# Designing a minibinder for SdhE

The target is the FAD assembly factor SdhE from Rhodobacterales.

Target sequence: MMPETSDTRIKRLKMRSMRRGIKEMDIILSAYADNSLAQMSESDITLYDTLLNENDQDLYSWVTGQTVPPEKFTDMLADIAQTFQK

Starting binder sequence: SVPFKIRRAGIHLYIISKLAEDPEDYKKFKKLFNEFIEAVKRGDDEKIKKTFEKLEKEYDKIIKKNQ

All structures and binding effects described here are computed predictions, not measurements.

## The binder's first helix and tail

What does Ile11Thr do? The binder's Ile11, on its first helix, nestles against target Ile28, Val63, Thr64 and Phe84.

Prediction: Computed binding goes down sharply, and the candidate has no reliable placement. Threonine is probably too small and polar for this hydrophobic patch. Ile11 stays.

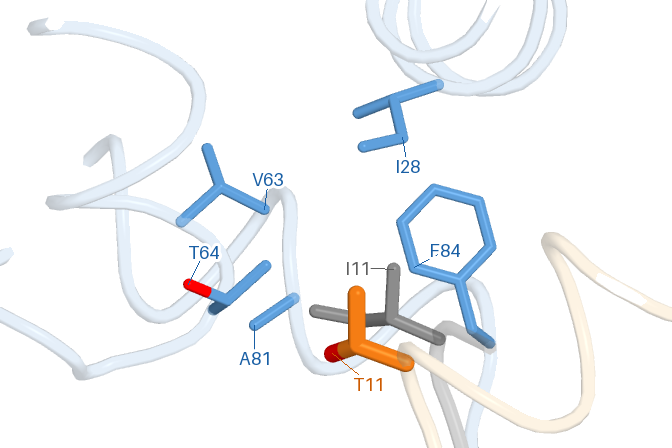
Ile11Thr, with the old side chain gray, the new one orange, and target residues including Ile28, Val63 and Phe84 blue. Only one of the repeated predictions is pictured each time, with dashes for its possible hydrogen bonds; a bond that most other predictions lack is treated as absent in the text.

How does Lys18Gln/Gln67Pro fare? Binder Lys18 lies against target Ile27, while Gln67, ending the binder's tail, has no lasting partner.

Prediction: The pair is expected to enhance affinity and becomes the best design so far. Gln18 still meets Ile27, and Pro67 grazes target Lys23. Removing a positive charge or stiffening the tail could contribute.

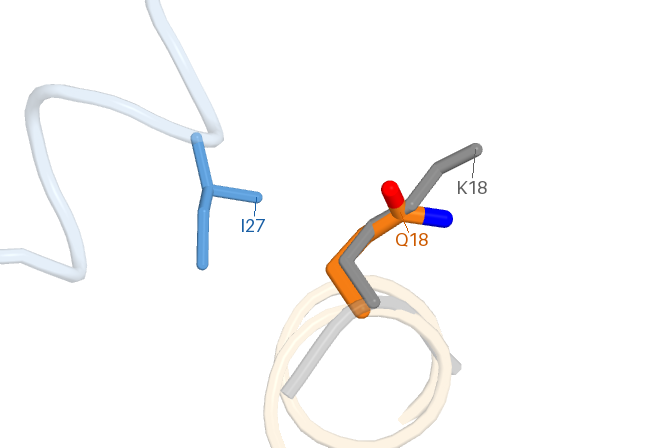
Lys18Gln beside target Ile27.

What follows from Arg7Ile/Ile15Thr? Binder Arg7 hydrogen-bonds to the backbone of target Trp62 and Val63 and contacts Thr64 and Ala81. Binder Ile15 covers target Glu24, Ile27 and Ile28.

Prediction: This candidate is far less likely to bind, by the model, and is dropped. No dependable bound arrangement emerges. Lost hydrogen bonding, reduced hydrophobic cover or both may be responsible.

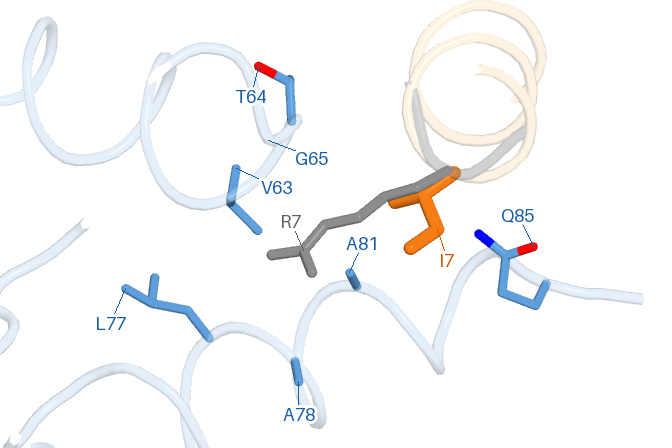
Arg7Ile overlaid on the earlier design's pose, near target Val63, Thr64 and Ala81.

What about Arg7Met/Ile11Leu? Binder Arg7 bonds to the target backbone, and Ile11 sits among target Ile28, Val63, Thor64, Ala81 and Phe84.

Prediction: The mutations are expected to hurt badly, and neither is kept. The binder cannot be placed with confidence. Methionine lacks arginine's hydrogen-bond donors and leucine branches differently from isoleucine, so either might spoil the fit.

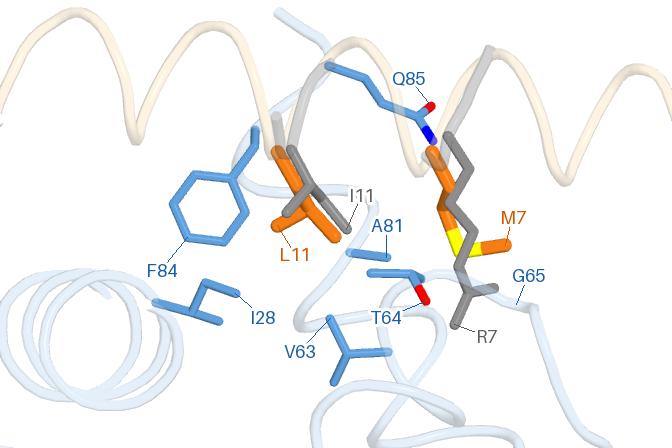
Arg7Met/Ile11Leu among target Ile28, Val63, Thr64 and Phe84.

## The other helices and the interface rim

Does Glu38Asp matter? Glu38, on the binder's second helix, makes no steady contact with SdhE.

Prediction: Computed binding is about the same, and Glu38 stays. Aspartate finds no partner either, and presumably changes little because it preserves the charge.

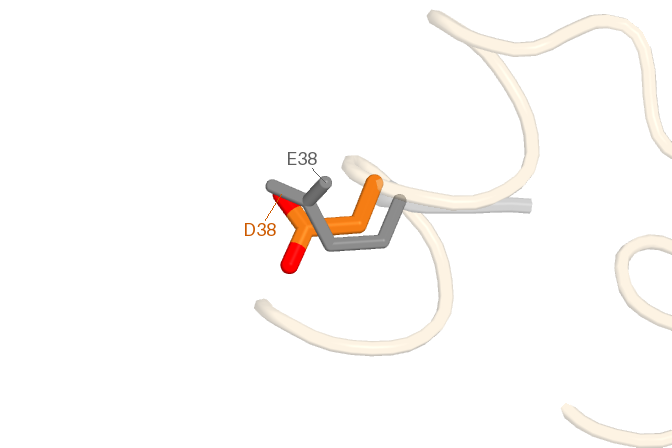
Glu38Asp, with no target residue near enough to draw.

What happens with Lys30Gln/Ile63Met? Lys30, on the binder's second helix, has no regular target partner. Ile63, on its third, brushes target Glu24.

Prediction: The candidate scores above the best design so far and replaces it. Met63 rests more fully against Glu24, while Gln30 remains unengaged. Methionine's longer reach is a plausible cause, although neither mutation is tested alone.

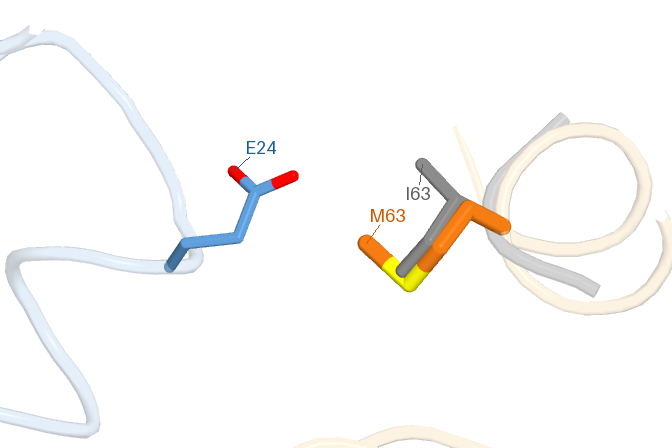
Ile63Met beside target Glu24.

How does Asn66Ala affect the tail? The backbone of binder Asn66 hydrogen-bonds to target Lys23.

Prediction: It is expected to reduce affinity greatly, so Asn66 remains. Ala66 has no stable contact. Because alanine offers the same backbone atoms, the asparagine side chain may act by shaping the tail.

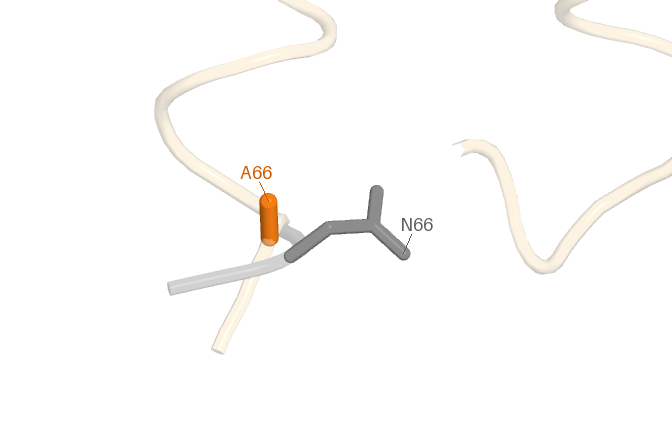
Asn66Ala, with no target residue within drawing range.

What does the reversal Gln18Lys do? Binder Gln18 leans on target Ile27.

Prediction: Computed binding goes down, and Gln18 is retained. Lysine also reaches Ile27, so the contacts do not explain the difference. Its positive charge may be less welcome beside a hydrophobic residue.

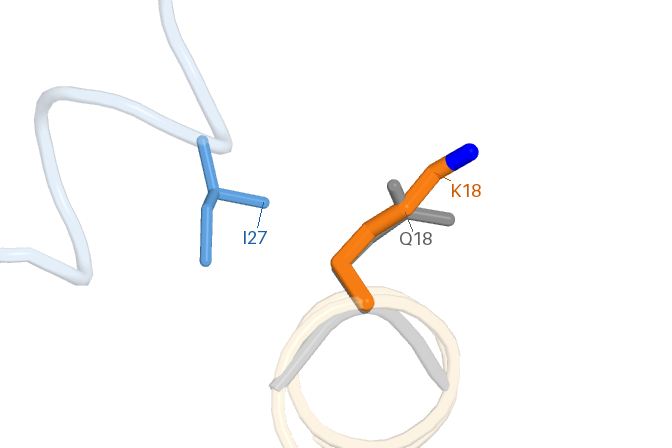
Gln18Lys next to target Ile27.

How does Tyr59Asp fare? Tyr59, on the binder's third helix, skims target Glu24 and Tyr60.

Prediction: It scores far below the best design so far and is discarded. Asp59 makes no lasting contact, and binder Arg8 loses a hydrogen bond to target Thr64. The ring may support the binder's own packing, and aspartate could also repel Glu24.

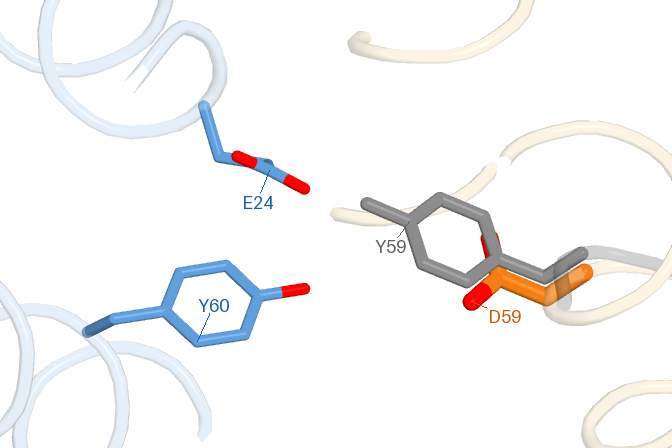
Tyr59Asp near target Glu24 and Tyr60.

## Around target Phe84 and Lys23

What comes of Gly10Asn/Ile11Leu? Binder Gly10 only just reaches target Phe84, while Ile11 occupies the neighboring hydrophobic patch.

Prediction: Computed binding goes down steeply, and the pair is set aside. Asn10 contacts target Gln85 and hydrogen-bonds to the backbone of target Lys86. Leu11 keeps most of the patch but misses target Ala81, possibly reflecting a poorer fit.

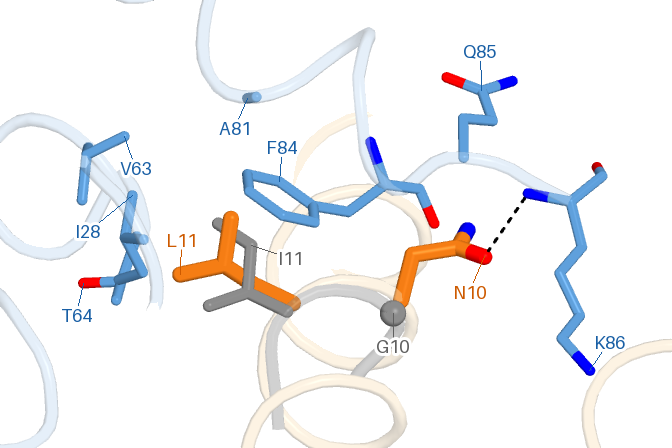
Gly10Asn/Ile11Leu with target Ile28, Ala81, Phe84, Gln85 and Lys86.

And Gly10Val/Leu19Asp? Binder Gly10 grazes target Phe84, and Leu19 rests on target Lys23 and Ile27.

Prediction: By the model, the candidate is much less likely to bind, and it goes no further. Its position on the target is uncertain. Branched valine might crowd Phe84, or aspartate might put an unfavorable charge against Ile27.

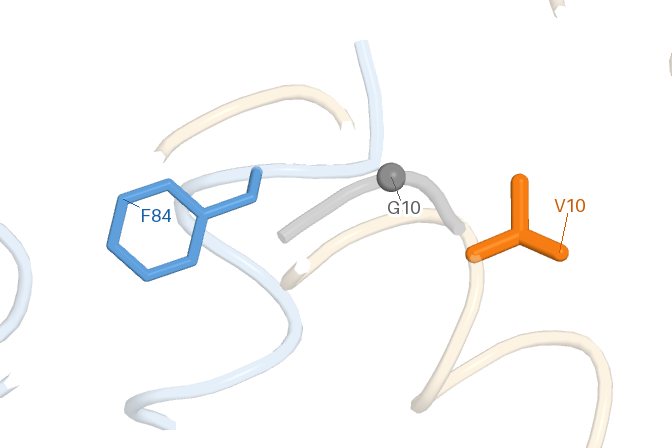
Gly10Val superimposed on the earlier design's pose, beside target Phe84.

What does Gly10Asn do alone? With no side chain, binder Gly10 makes only glancing contact with target Phe84.

Prediction: Computed binding goes up, and the mutation is carried forward. Asn10 lies against target Phe84 and Gln85 and bonds to the Lys86 backbone, probably extending the interface. This points to Ile11Leu as the harmful part of Gly10Asn/Ile11Leu.

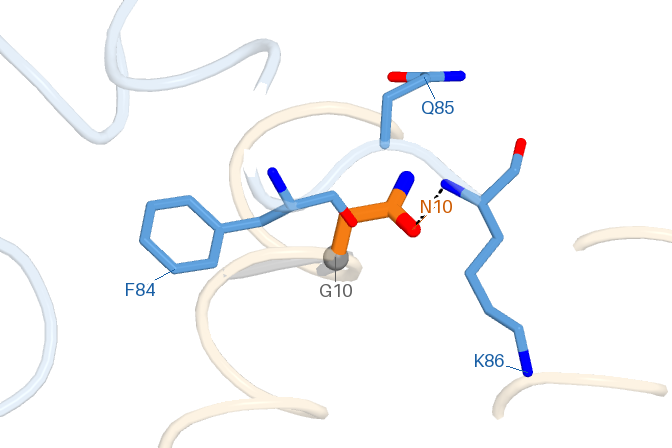
Gly10Asn alongside target Phe84, Gln85 and Lys86.

How does Leu19Val/Tyr59Phe compare? Binder Leu19 contacts target Lys23 and Ile27, and Tyr59 lightly touches target Glu24 and Tyr60.

Prediction: The pair is expected to help and joins the best design so far. Val19 keeps only Lys23, while Phe59 preserves both light contacts. Binder Arg8 now presses against target Thor64, though binder Phe4 and Arg7 leave target Gln66 and Gly65, respectively. The helices may settle differently, but the contacts do not clearly explain the gain.

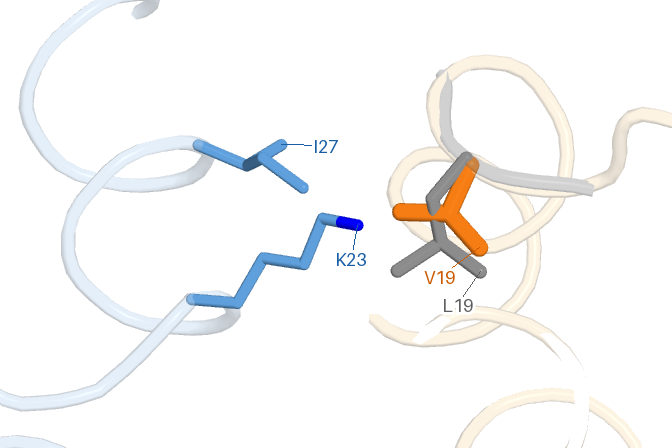
Leu19Val near target Lys23 and Ile27.

## Along target Trp62 to Gln66

What is the effect of Arg7Glu/Arg8Lys? Binder Arg7 bonds to the backbone of target Trp62 and Val63, and Arg8 hydrogen-bonds to target Thor64 and Gln66.

Prediction: The mutations are expected to reduce affinity, so both arginines stay. Glu7 contacts target Gln85 and Lys8 touches Thor64, neither making hydrogen bonds. Binder Phe4 gains Thor64 and Gln66, but Ile11 loses target Val63 and Ala81. Without those bonds, the helix may shift.

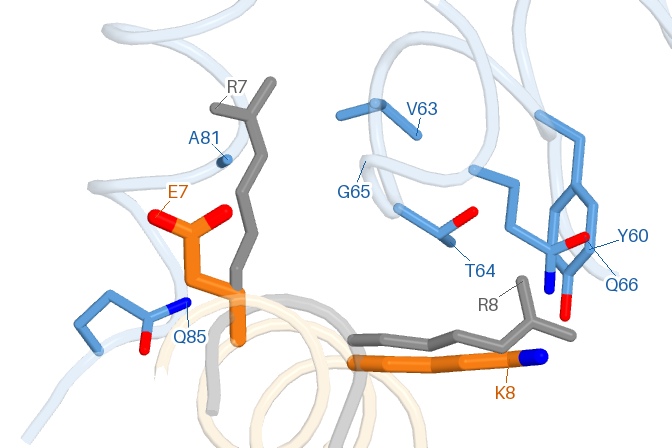
Arg7Glu/Arg8Lys facing target Val63, Thor64, Gln66 and Gln85.

Where does Arg8Ile/Gln18Phe lead? Binder Arg8 bonds to target Thor64 and Gln66, while Gln18 meets target Ile27.

Prediction: This candidate scores far below the best design so far and is dropped. Ile8 still touches Thor64 and Phe18 touches Ile27, but binder Asn10 loses target Gln85, and Ile11 loses target Ala81. Arginine's missing hydrogen bonds or phenylalanine's bulk could be the cause.

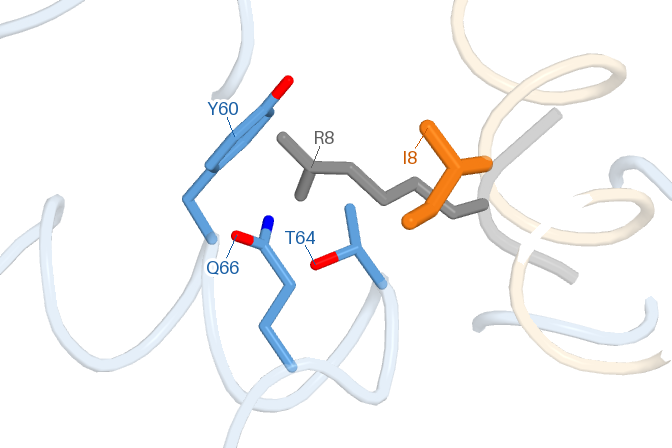
Arg8Ile with target Tyr60, Thor64 and Gln66.

What about Arg7Glu/Phe59Ala? Binder Arg7 holds the target backbone at Trp62 and Val63, and Phe59 brushes target Glu24 and Tyr60.

Prediction: Computed binding goes down a long way, and neither mutation is adopted. Glu7 moves to target Gln85, and Ala59 has no steady partner. Binder Ile11 loses target Ala81, and His12 loses its hydrogen bond to Tyr60. Glutamate cannot donate to backbone carbonyls, and removing the ring may loosen the first helix's support.

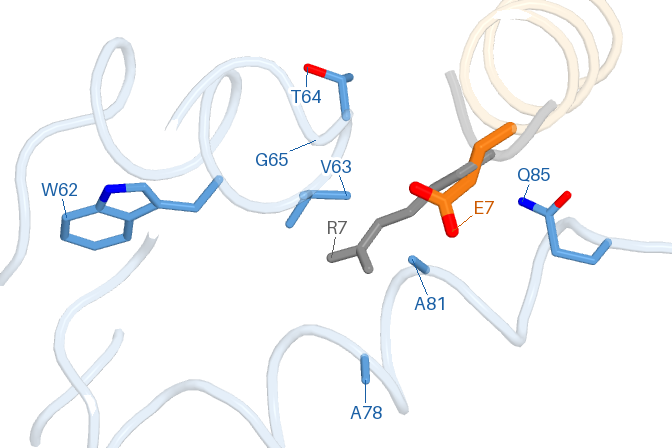
Arg7Glu near target Trp62, Val63 and Gln85.

How does Arg7Gln fare? Besides its backbone partners, binder Arg7 contacts target Thor64 and Ala81.

Prediction: Expected affinity is essentially unchanged, and Arg7 stays. Gln7 keeps the bond to target Val63 and the Ala81 contact. Binder Arg8 touches target Gln66 without bonding, and Ile11 loses Ala81. A hydrogen-bond donor may matter more at position 7 than a positive charge.

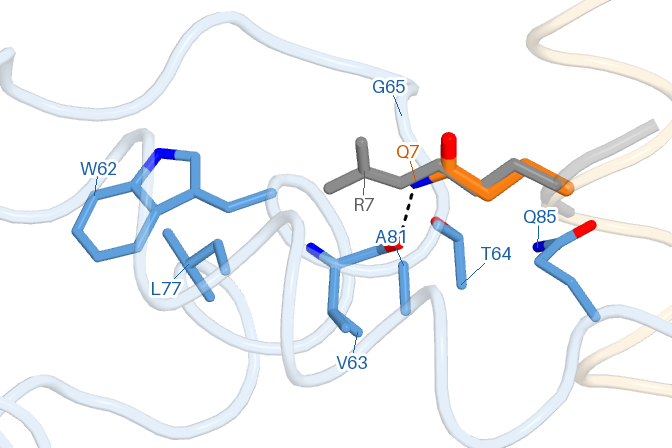
Arg7Gln beside target Trp62, Val63, Thor64 and Ala81.

What does Arg8Phe/Tyr14Asp do? Binder Arg8 bonds to target Thor64 and Gln66, and Tyr14 spans target Ile27, Ala31 and Phe84.

Prediction: The pair is expected to hurt severely and is not kept. Phe8 meets only Gln66, and Asp14 only Phe84. Binder His12 settles against target Tyr60 and Thor64, while Asn10 loses target Gln85. Lost hydrogen bonds and a charge on a hydrophobic surface are both plausible costs.

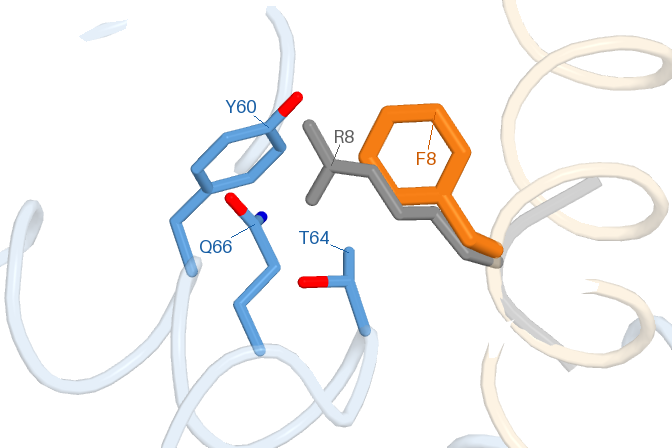
Arg8Phe facing target Tyr60, Thor64 and Gln66.

## What SdhE wants from a binder

The best design overall carries Gly10Asn/Lys18Gln/Leu19Val/Lys30Gln/Tyr59Phe/Ile63Met/Gln67Pro. Its computed binding is far above the starting design's, and its interface is predicted with confidence.

Final binder sequence: SVPFKIRRANIHLYIISQVAEDPEDYKKFQKLFNEFIEAVKRGDDEKIKKTFEKLEKEFDKIMKKNP

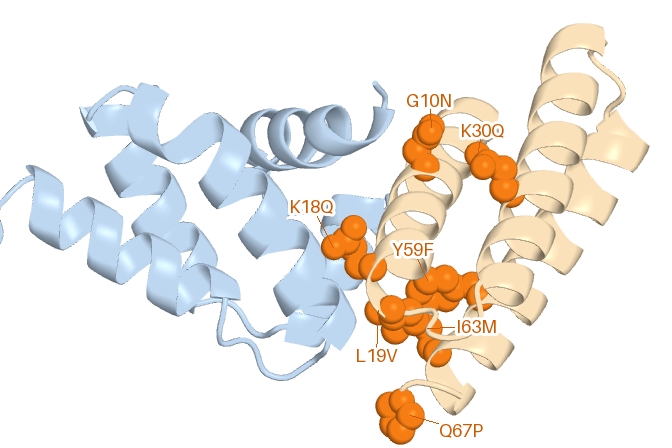
The final complex, with the target pale blue, the binder pale orange and side chains that differ from the start as orange spheres.

The predictions favor a hydrophobic face on the binder's first helix, with Ile11, Tyr14 and Ile15 covering the patch around target Ile27, Ile28, Val63 and Phe84. Shape appears especially important at position 11, where even leucine is disfavored. Evidence for positions 14 and 15 rests on contacts and paired mutations.

Around that face, they favor hydrogen-bonding binder residues: arginine or glutamine at 7 for the target backbone, Arg8 for target Thor64 and Gln66, and His12 for target Tyr60. At the binder's edges, they prefer Asn10 to glycine and Gln18 to lysine, along with an aromatic ring at 59 and Asn66 near target Lys23. Binder Val19, Gln30, Phe59, Met63 and Pro67 arrive in pairs, so their individual value is unknown.

The predictions argue against threonine or leucine at binder position 11, aspartate at 59 and alanine at 66. Less directly, they discourage removing the donors at 7 and 8 or placing polar or acidic side chains at 14, 15 and 19.